Mutating a minibinder against a Capnocytophaga TonB-dependent receptor

The target was a TonB-dependent receptor from Capnocytophaga, or possibly one domain of it: MFVQCKDVNARERDACFYDFFSQYIKQSILKSPYKELEGEATLLFSVEKDGSVALVRCVASSLYIRKEVQRTMDQFPKLIPAQQWGKPVRYFYRCRIRLN

The starting design was a 94-residue minibinder: RKIAELLLKAAKKVAKENPKLSSKYIDFVDRLKKALIKAIESSDDDDDDEDAIYDLFIKVLEDFLAENDDDDDELVFLFNFISIAFEAEIDDAS

Predicted structure:
Amino acid sequence: MFVQCKDVNARERDACFYDFFSQYIKQSILKSPYKELEGEATLLFSVEKDGSVALVRCVASSLYIRKEVQRTMDQFPKLIPAQQWGKPVRYFYRCRIRLN
Amino acid sequence: RKIAELLLKAAKKVAKENPKLSSKYIDFVDRLKKALIKAIESSDDDDDDEDAIYDLFIKVLEDFLAENDDDDDELVFLFNFISIAFEAEIDDAS
């Protein structure tokens, strides 16, 4: 979970997370030297109990998008792990990203 | 204290509590249960390693997604339900 999302209620936390995650990925890819990155990617990833982010699966419309997604995920900062009754839990996210 | 048995118990509990699952959902749960039963029967080495059992859980997920070309939010929601139930079983066993 992003720090910016920790104050929202539980019903809105997933939506807040997806918005921030999408923006982060898009901004990271826009910094790529590959200026013609049009397409889409669907990411399945986890936020581990220690806050580390692990990419489980990426289905992308091109190899360049897949490569840039992998680079971004490898460098992803630790997040606040999901909580269940005050205990950190591993949580899986699926996110669709459209680039143009 | 077998980690694989705890995840299997969690998967069974989630399936029992949601009797009107979509067929896709039921298929994933069945695959997970079969993989865990196989792991329990084949070796004791992996049963005390939470990371190894989570890797098995992730592998079942990856294989299921590779065979189905869907990105169903309901399926990801199920994964999280099972994962949370698994953590509760671990806590109860400690």

The site lay across the target's strands, where L44, V56, Y91 and F92 offered a hydrophobic surface, with the positively charged K49, K87, R90, R94 and R96 around it. The binder met this site with helices 3 and 4 and the acidic loop between them. Every structure and outcome here was computed, and none was checked by experiment. Each variant was made from the best design so far, which I'll call the current lead.

We begin with D71E, and as a result of this mutation, predicted affinity held. In the binder's acidic loop, D71 had formed salt bridges with target R94 and R96. The longer glutamate kept the bridge to R96 and lay against that residue, but let go of R94. It was apparently an even trade, and D71 stayed.

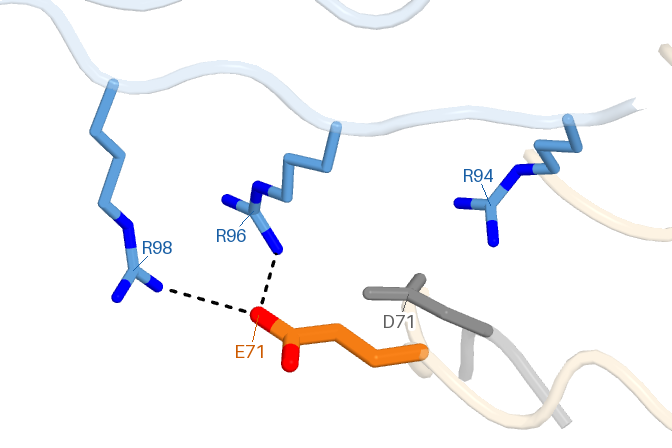
D71E is shown near target R94, R96 and R98, with the old binder laid onto the new pose, the old side chain gray, the new one orange and target residues blue. Each close-up shows one of several predicted models, with close polar atoms joined by dashes; the text follows the consensus of the predictions, so the two can differ.

After E62L, the binder was predicted to bind tighter. The glutamate, on helix 3, had rested against target V56, and leucine reached both V56 and R57. A nonpolar side chain probably made a better neighbor for valine and for the hydrocarbon stretch of arginine. This variant became the current lead.

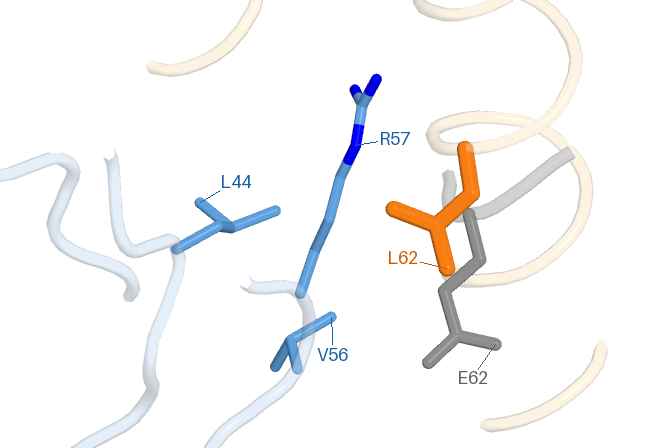
E62L is shown with target L44, V56 and R57.

Predicted binding after I58V+D71Q was worse than that of the current lead. On helix 3, the smaller valine still touched target F92, as isoleucine had. In the loop, glutamine stayed against target R94 but lost the salt bridges to R94 and R96. Since glutamate had been tolerated there, the missing charge is a plausible cause, though valine may have contributed. Neither mutation was kept.

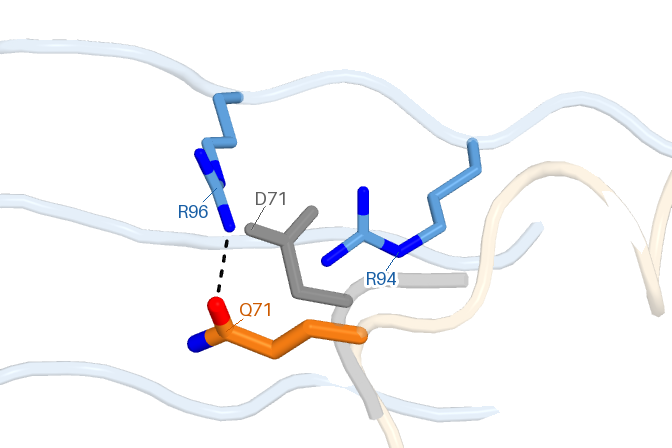
D71Q is shown with target R94 and R96.

Under K20N+E87Q, computed affinity for the target went up. Binder position 20, in a loop, made no lasting target contact in either form. On helix 4, E87 had formed a salt bridge with target K49, whereas glutamine settled against target V89 and R90 and hydrogen-bonded to the R90 backbone. Binder E50 also lost its bridge to K49. An amide can donate a hydrogen bond where a carboxylate cannot, which may explain the gain, although the mutations were not tested separately. Both were carried forward.

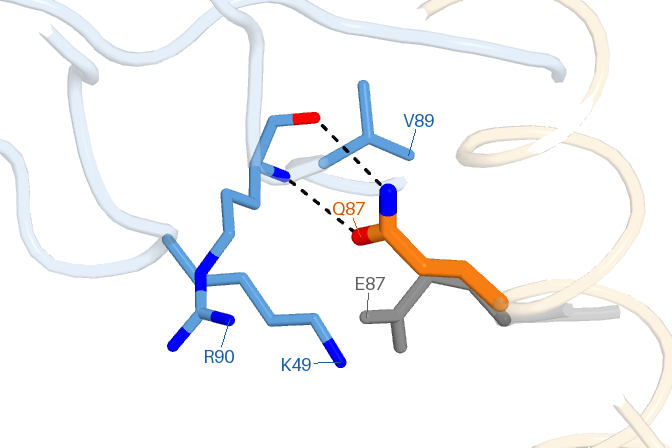
E87Q appears beside target K49, V89 and R90.

With A66L+D71P, the design ranked below the current lead in predicted binding. Position 66, on helix 3, only grazed target R57 before and after. Proline replaced the D71 salt bridges to target R94 and R96 with a backbone hydrogen bond to R94. Elsewhere, binder E50 regained target K49, while binder Q87 stopped resting on target R90. Removing the charge at 71 again looked costly, though proline could also have constrained the loop. The pair was dropped.

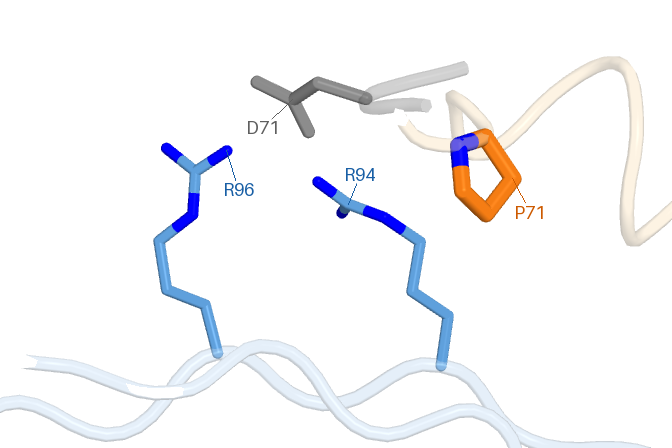
D71P appears beside target R94 and R96.

As a result of D72N+Q87P, predicted affinity decreased sharply. Binder D72, in the loop, had only brushed target R94, while Q87 had engaged target V89 and R90. The variant could not be placed reliably, so there were no new contacts to read. Proline lacks glutamine's side-chain amide and tends to disrupt helices, making it the likelier culprit. The current lead stood.

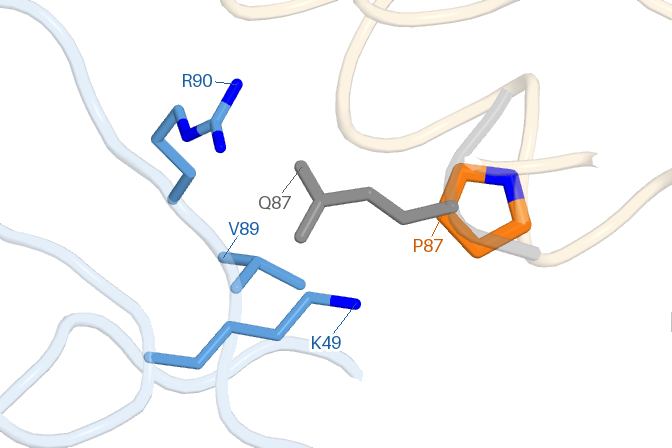
Q87P is drawn with target K49, V89 and R90.

After L62F+N80W, the binder was expected to bind much more loosely. Binder L62 had covered target V56 and R57, and N80, on helix 4, had lain against target Y91 and F92 while hydrogen-bonding to the F92 backbone. No trustworthy arrangement emerged for the variant, and it was discarded. The large aromatic rings may have crowded the interface, but we cannot divide the blame between them.

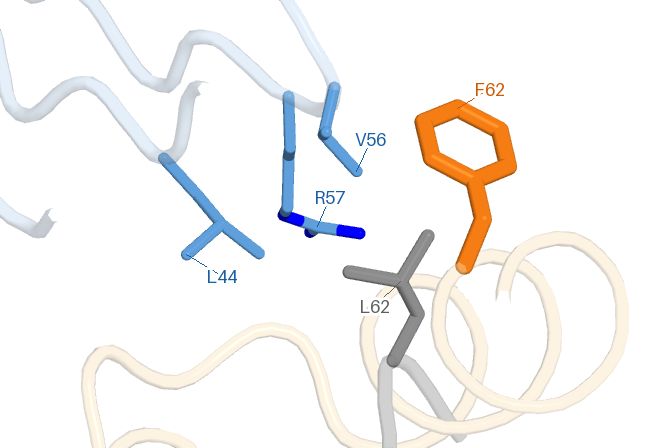
L62F is drawn with target L44, V56 and R57.

Modelled binding after D45V was far worse than that of the current lead. This binder loop residue had no persistent contact with the target, yet with valine the binder's placement became uncertain. The contacts do not explain that result. D45 was retained.

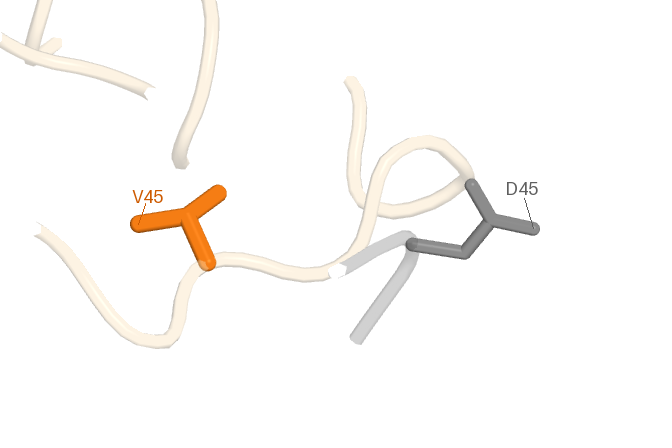
The D45V variant is laid onto the earlier design's pose, with no target residue close enough to be drawn.

Under I84V+Q87N, expected affinity went down steeply. Both mutations shortened side chains on helix 4. Binder I84 had touched target Q84 and Y91; valine kept Q84, adding a backbone hydrogen bond to it, but lost Y91. Asparagine at 87 kept target V89 but lost R90, including the backbone hydrogen bond. Binder E50 recovered its bridge to target K49, evidently without making up the difference. Reach seemed to matter at one or both positions, and the pair was set aside.

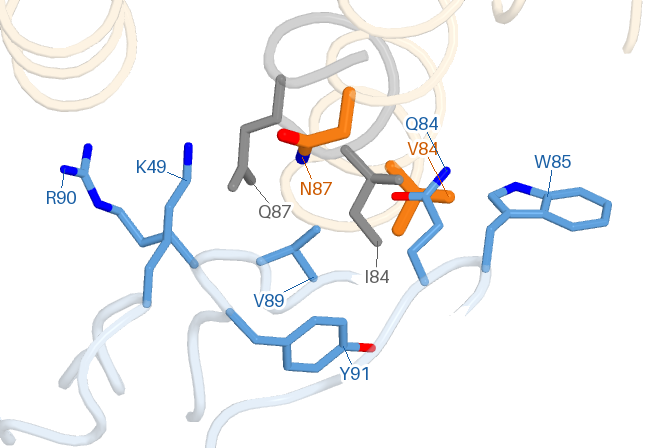
Q87N and I84V are shown with target K49, Q84, W85, V89, R90 and Y91.

With I84T+A88G, the design was predicted to rank below the current lead as a binder. Where isoleucine had sat against target Q84 and Y91, the smaller, more polar threonine only skimmed Q84, V89 and Y91. Glycine gave up alanine's faint contact with target W85, and the bridge from binder E50 to target K49 returned. Poorer hydrophobic contact could account for the loss, as could glycine loosening helix 4. Neither was adopted.

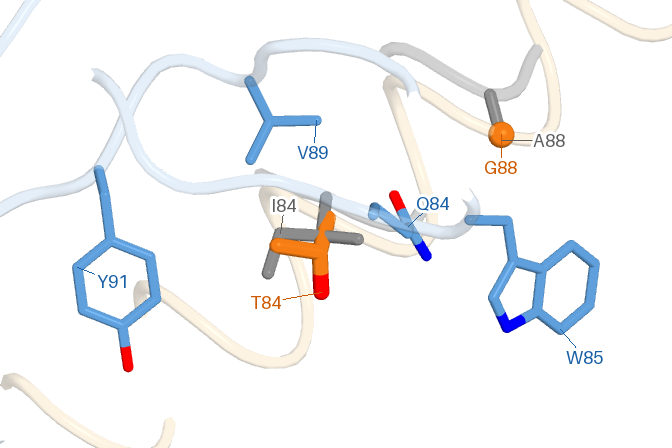
I84T and A88G are shown with target Q84, W85, V89 and Y91.

Next came D70Y, and predicted affinity held. The aspartate, in the binder's acidic loop, had been just within reach of target R57, V59 and R94. Tyrosine lay against R57 and V59 and hydrogen-bonded to R57. Those closer contacts brought no clear advantage, so D70 remained.

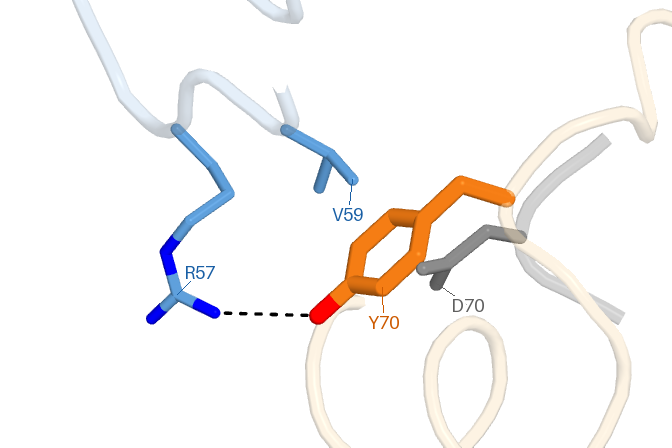
D70Y appears beside target R57 and V59.

After A88H, the binder was expected to bind as before. On helix 4, histidine turned alanine's glancing touch on target W85 into fuller contact. Perhaps this edge of the site had little to contribute. The current lead was unchanged.

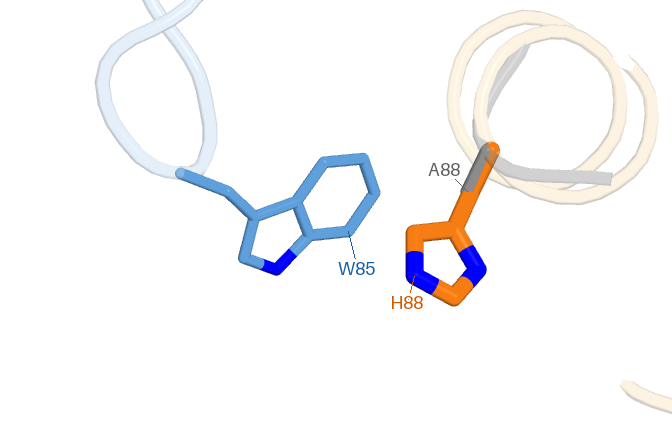
A88H appears beside target W85.

Computed binding after S83A was far worse than that of the current lead. The serine, on helix 4, had made only marginal contact with target R90 and F92, and alanine made none that lasted. One helical turn away, however, binder Q87 left target V89 and R90, giving up the backbone hydrogen bond and bonding to target K49 instead. The serine hydroxyl may therefore have helped hold Q87 in place, so a residue can matter even when it hardly meets the target. S83 stayed.

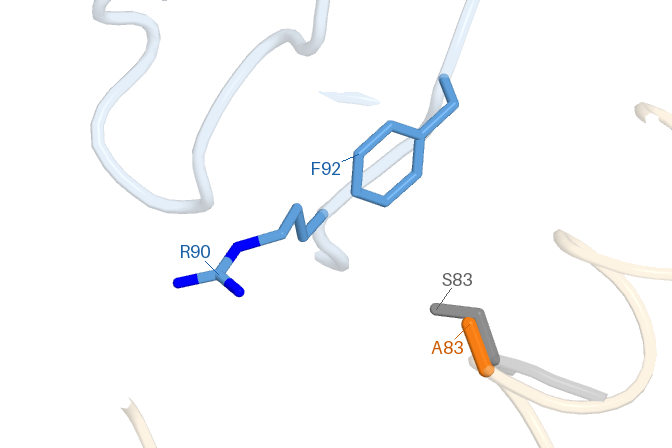
S83A is drawn with target R90 and F92.

Under N80D, predicted affinity went down a long way. Binder N80 had contacted target Y91 and F92 and bonded to the F92 backbone, and with aspartate no dependable complex was found. The two side chains are nearly the same size, so bulk is an unlikely explanation here. More plausibly, the position needed a neutral amide to donate that hydrogen bond, which would also fit the earlier tryptophan variant. N80 was kept.

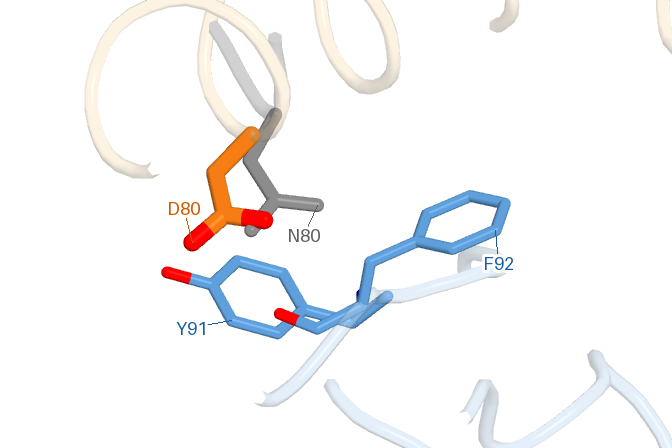
The N80D variant is laid onto the earlier design's pose, with target Y91 and F92 drawn.

With I84M+Q87I, the design ranked far below the current lead in modelled binding. Methionine preserved the contacts with target Q84 and Y91, but isoleucine at 87 lost target V89 and R90 and only brushed Q84. Binder E50 regained target K49, and binder V76 picked up target F92. The loss of glutamine's hydrogen bond to the target backbone seemed the likelier cause, although this pair did not isolate it. The variant was rejected.

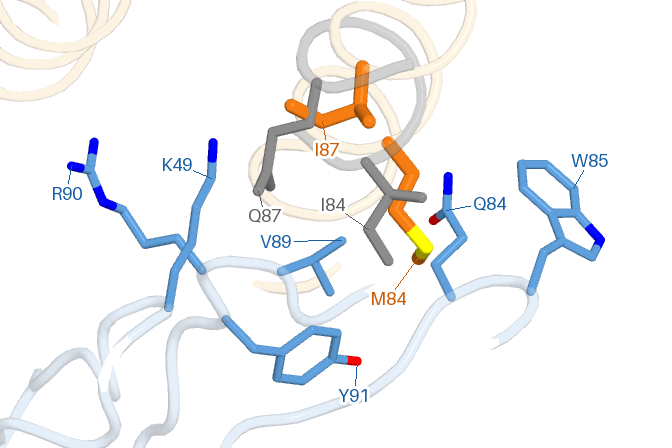
I84M and Q87I are shown with target K49, Q84, W85, V89, R90 and Y91.

As a result of K9I+V76L, predicted affinity increased. Position 9, on helix 1, had no stable target contact either way. On helix 4, V76 had touched target L44 and R94, and the longer leucine extended that to F92 and Y93. Binder D70 also gained a backbone hydrogen bond to target R94. Fuller coverage of the hydrophobic surface is the natural reading, though an indirect effect of K9I remains possible. Both mutations were kept.

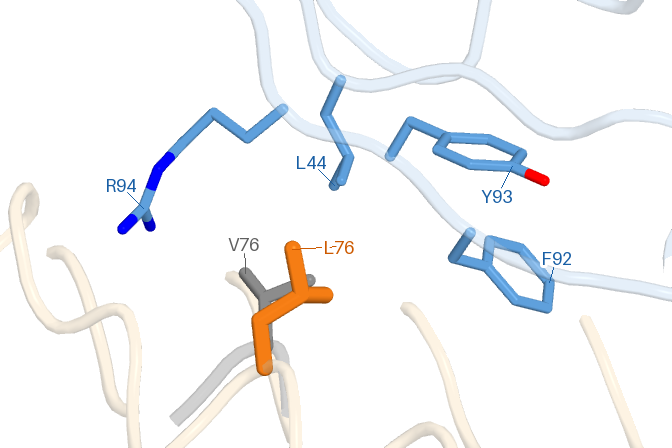
V76L is shown with target L44, F92, Y93 and R94.

The best design overall carried K9I+K20N+E62L+V76L+E87Q and was predicted to bind far better than the start, with a confidently modelled interface: RKIAELLLIAAKKVAKENPNLSSKYIDFVDRLKKALIKAIESSDDDDDDEDAIYDLFIKVLLDFLAENDDDDDELLFLFNFISIAFQAEIDDAS

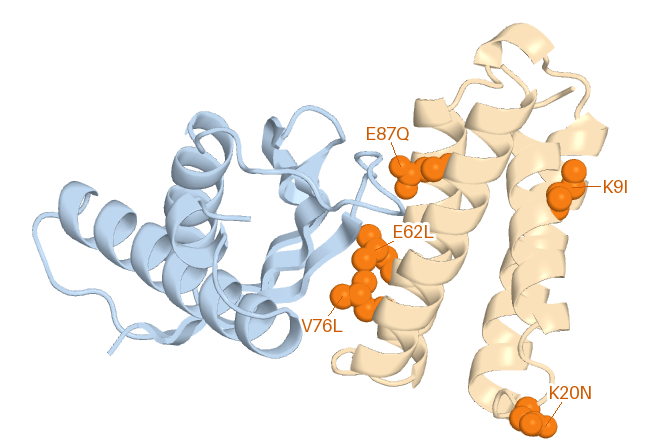
The whole final complex is shown with the target pale blue, the binder pale orange and the side chains that differ from the start as orange spheres.

So what did this target want from a binder? The predictions favored hydrophobic side chains across its strands, with binder Y54, I58, L76 and F79 gathered on target F92, L62 against target R57, and I84 against target Q84 and Y91. They also favored neutral amides that reached the target's backbone, binder N80 to F92 and binder Q87 to R90, with S83 apparently in support. Around that core they favored acids facing arginines: in the final complex, binder D51 paired with target R90, D71 with R96, and D73 with R94. Salt bridges to target K49 appeared dispensable, and larger rings at binder positions 70 and 88 brought no clear gain.

The predictions argued against a negative charge at binder position 80, alanine at 83 and, for reasons the contacts left open, valine at 45. With less certainty, because those mutations came in pairs, they also argued against removing the charge at 71, shrinking I84, replacing Q87 with a shorter or nonpolar residue, and putting bulky aromatics at 62 and 80.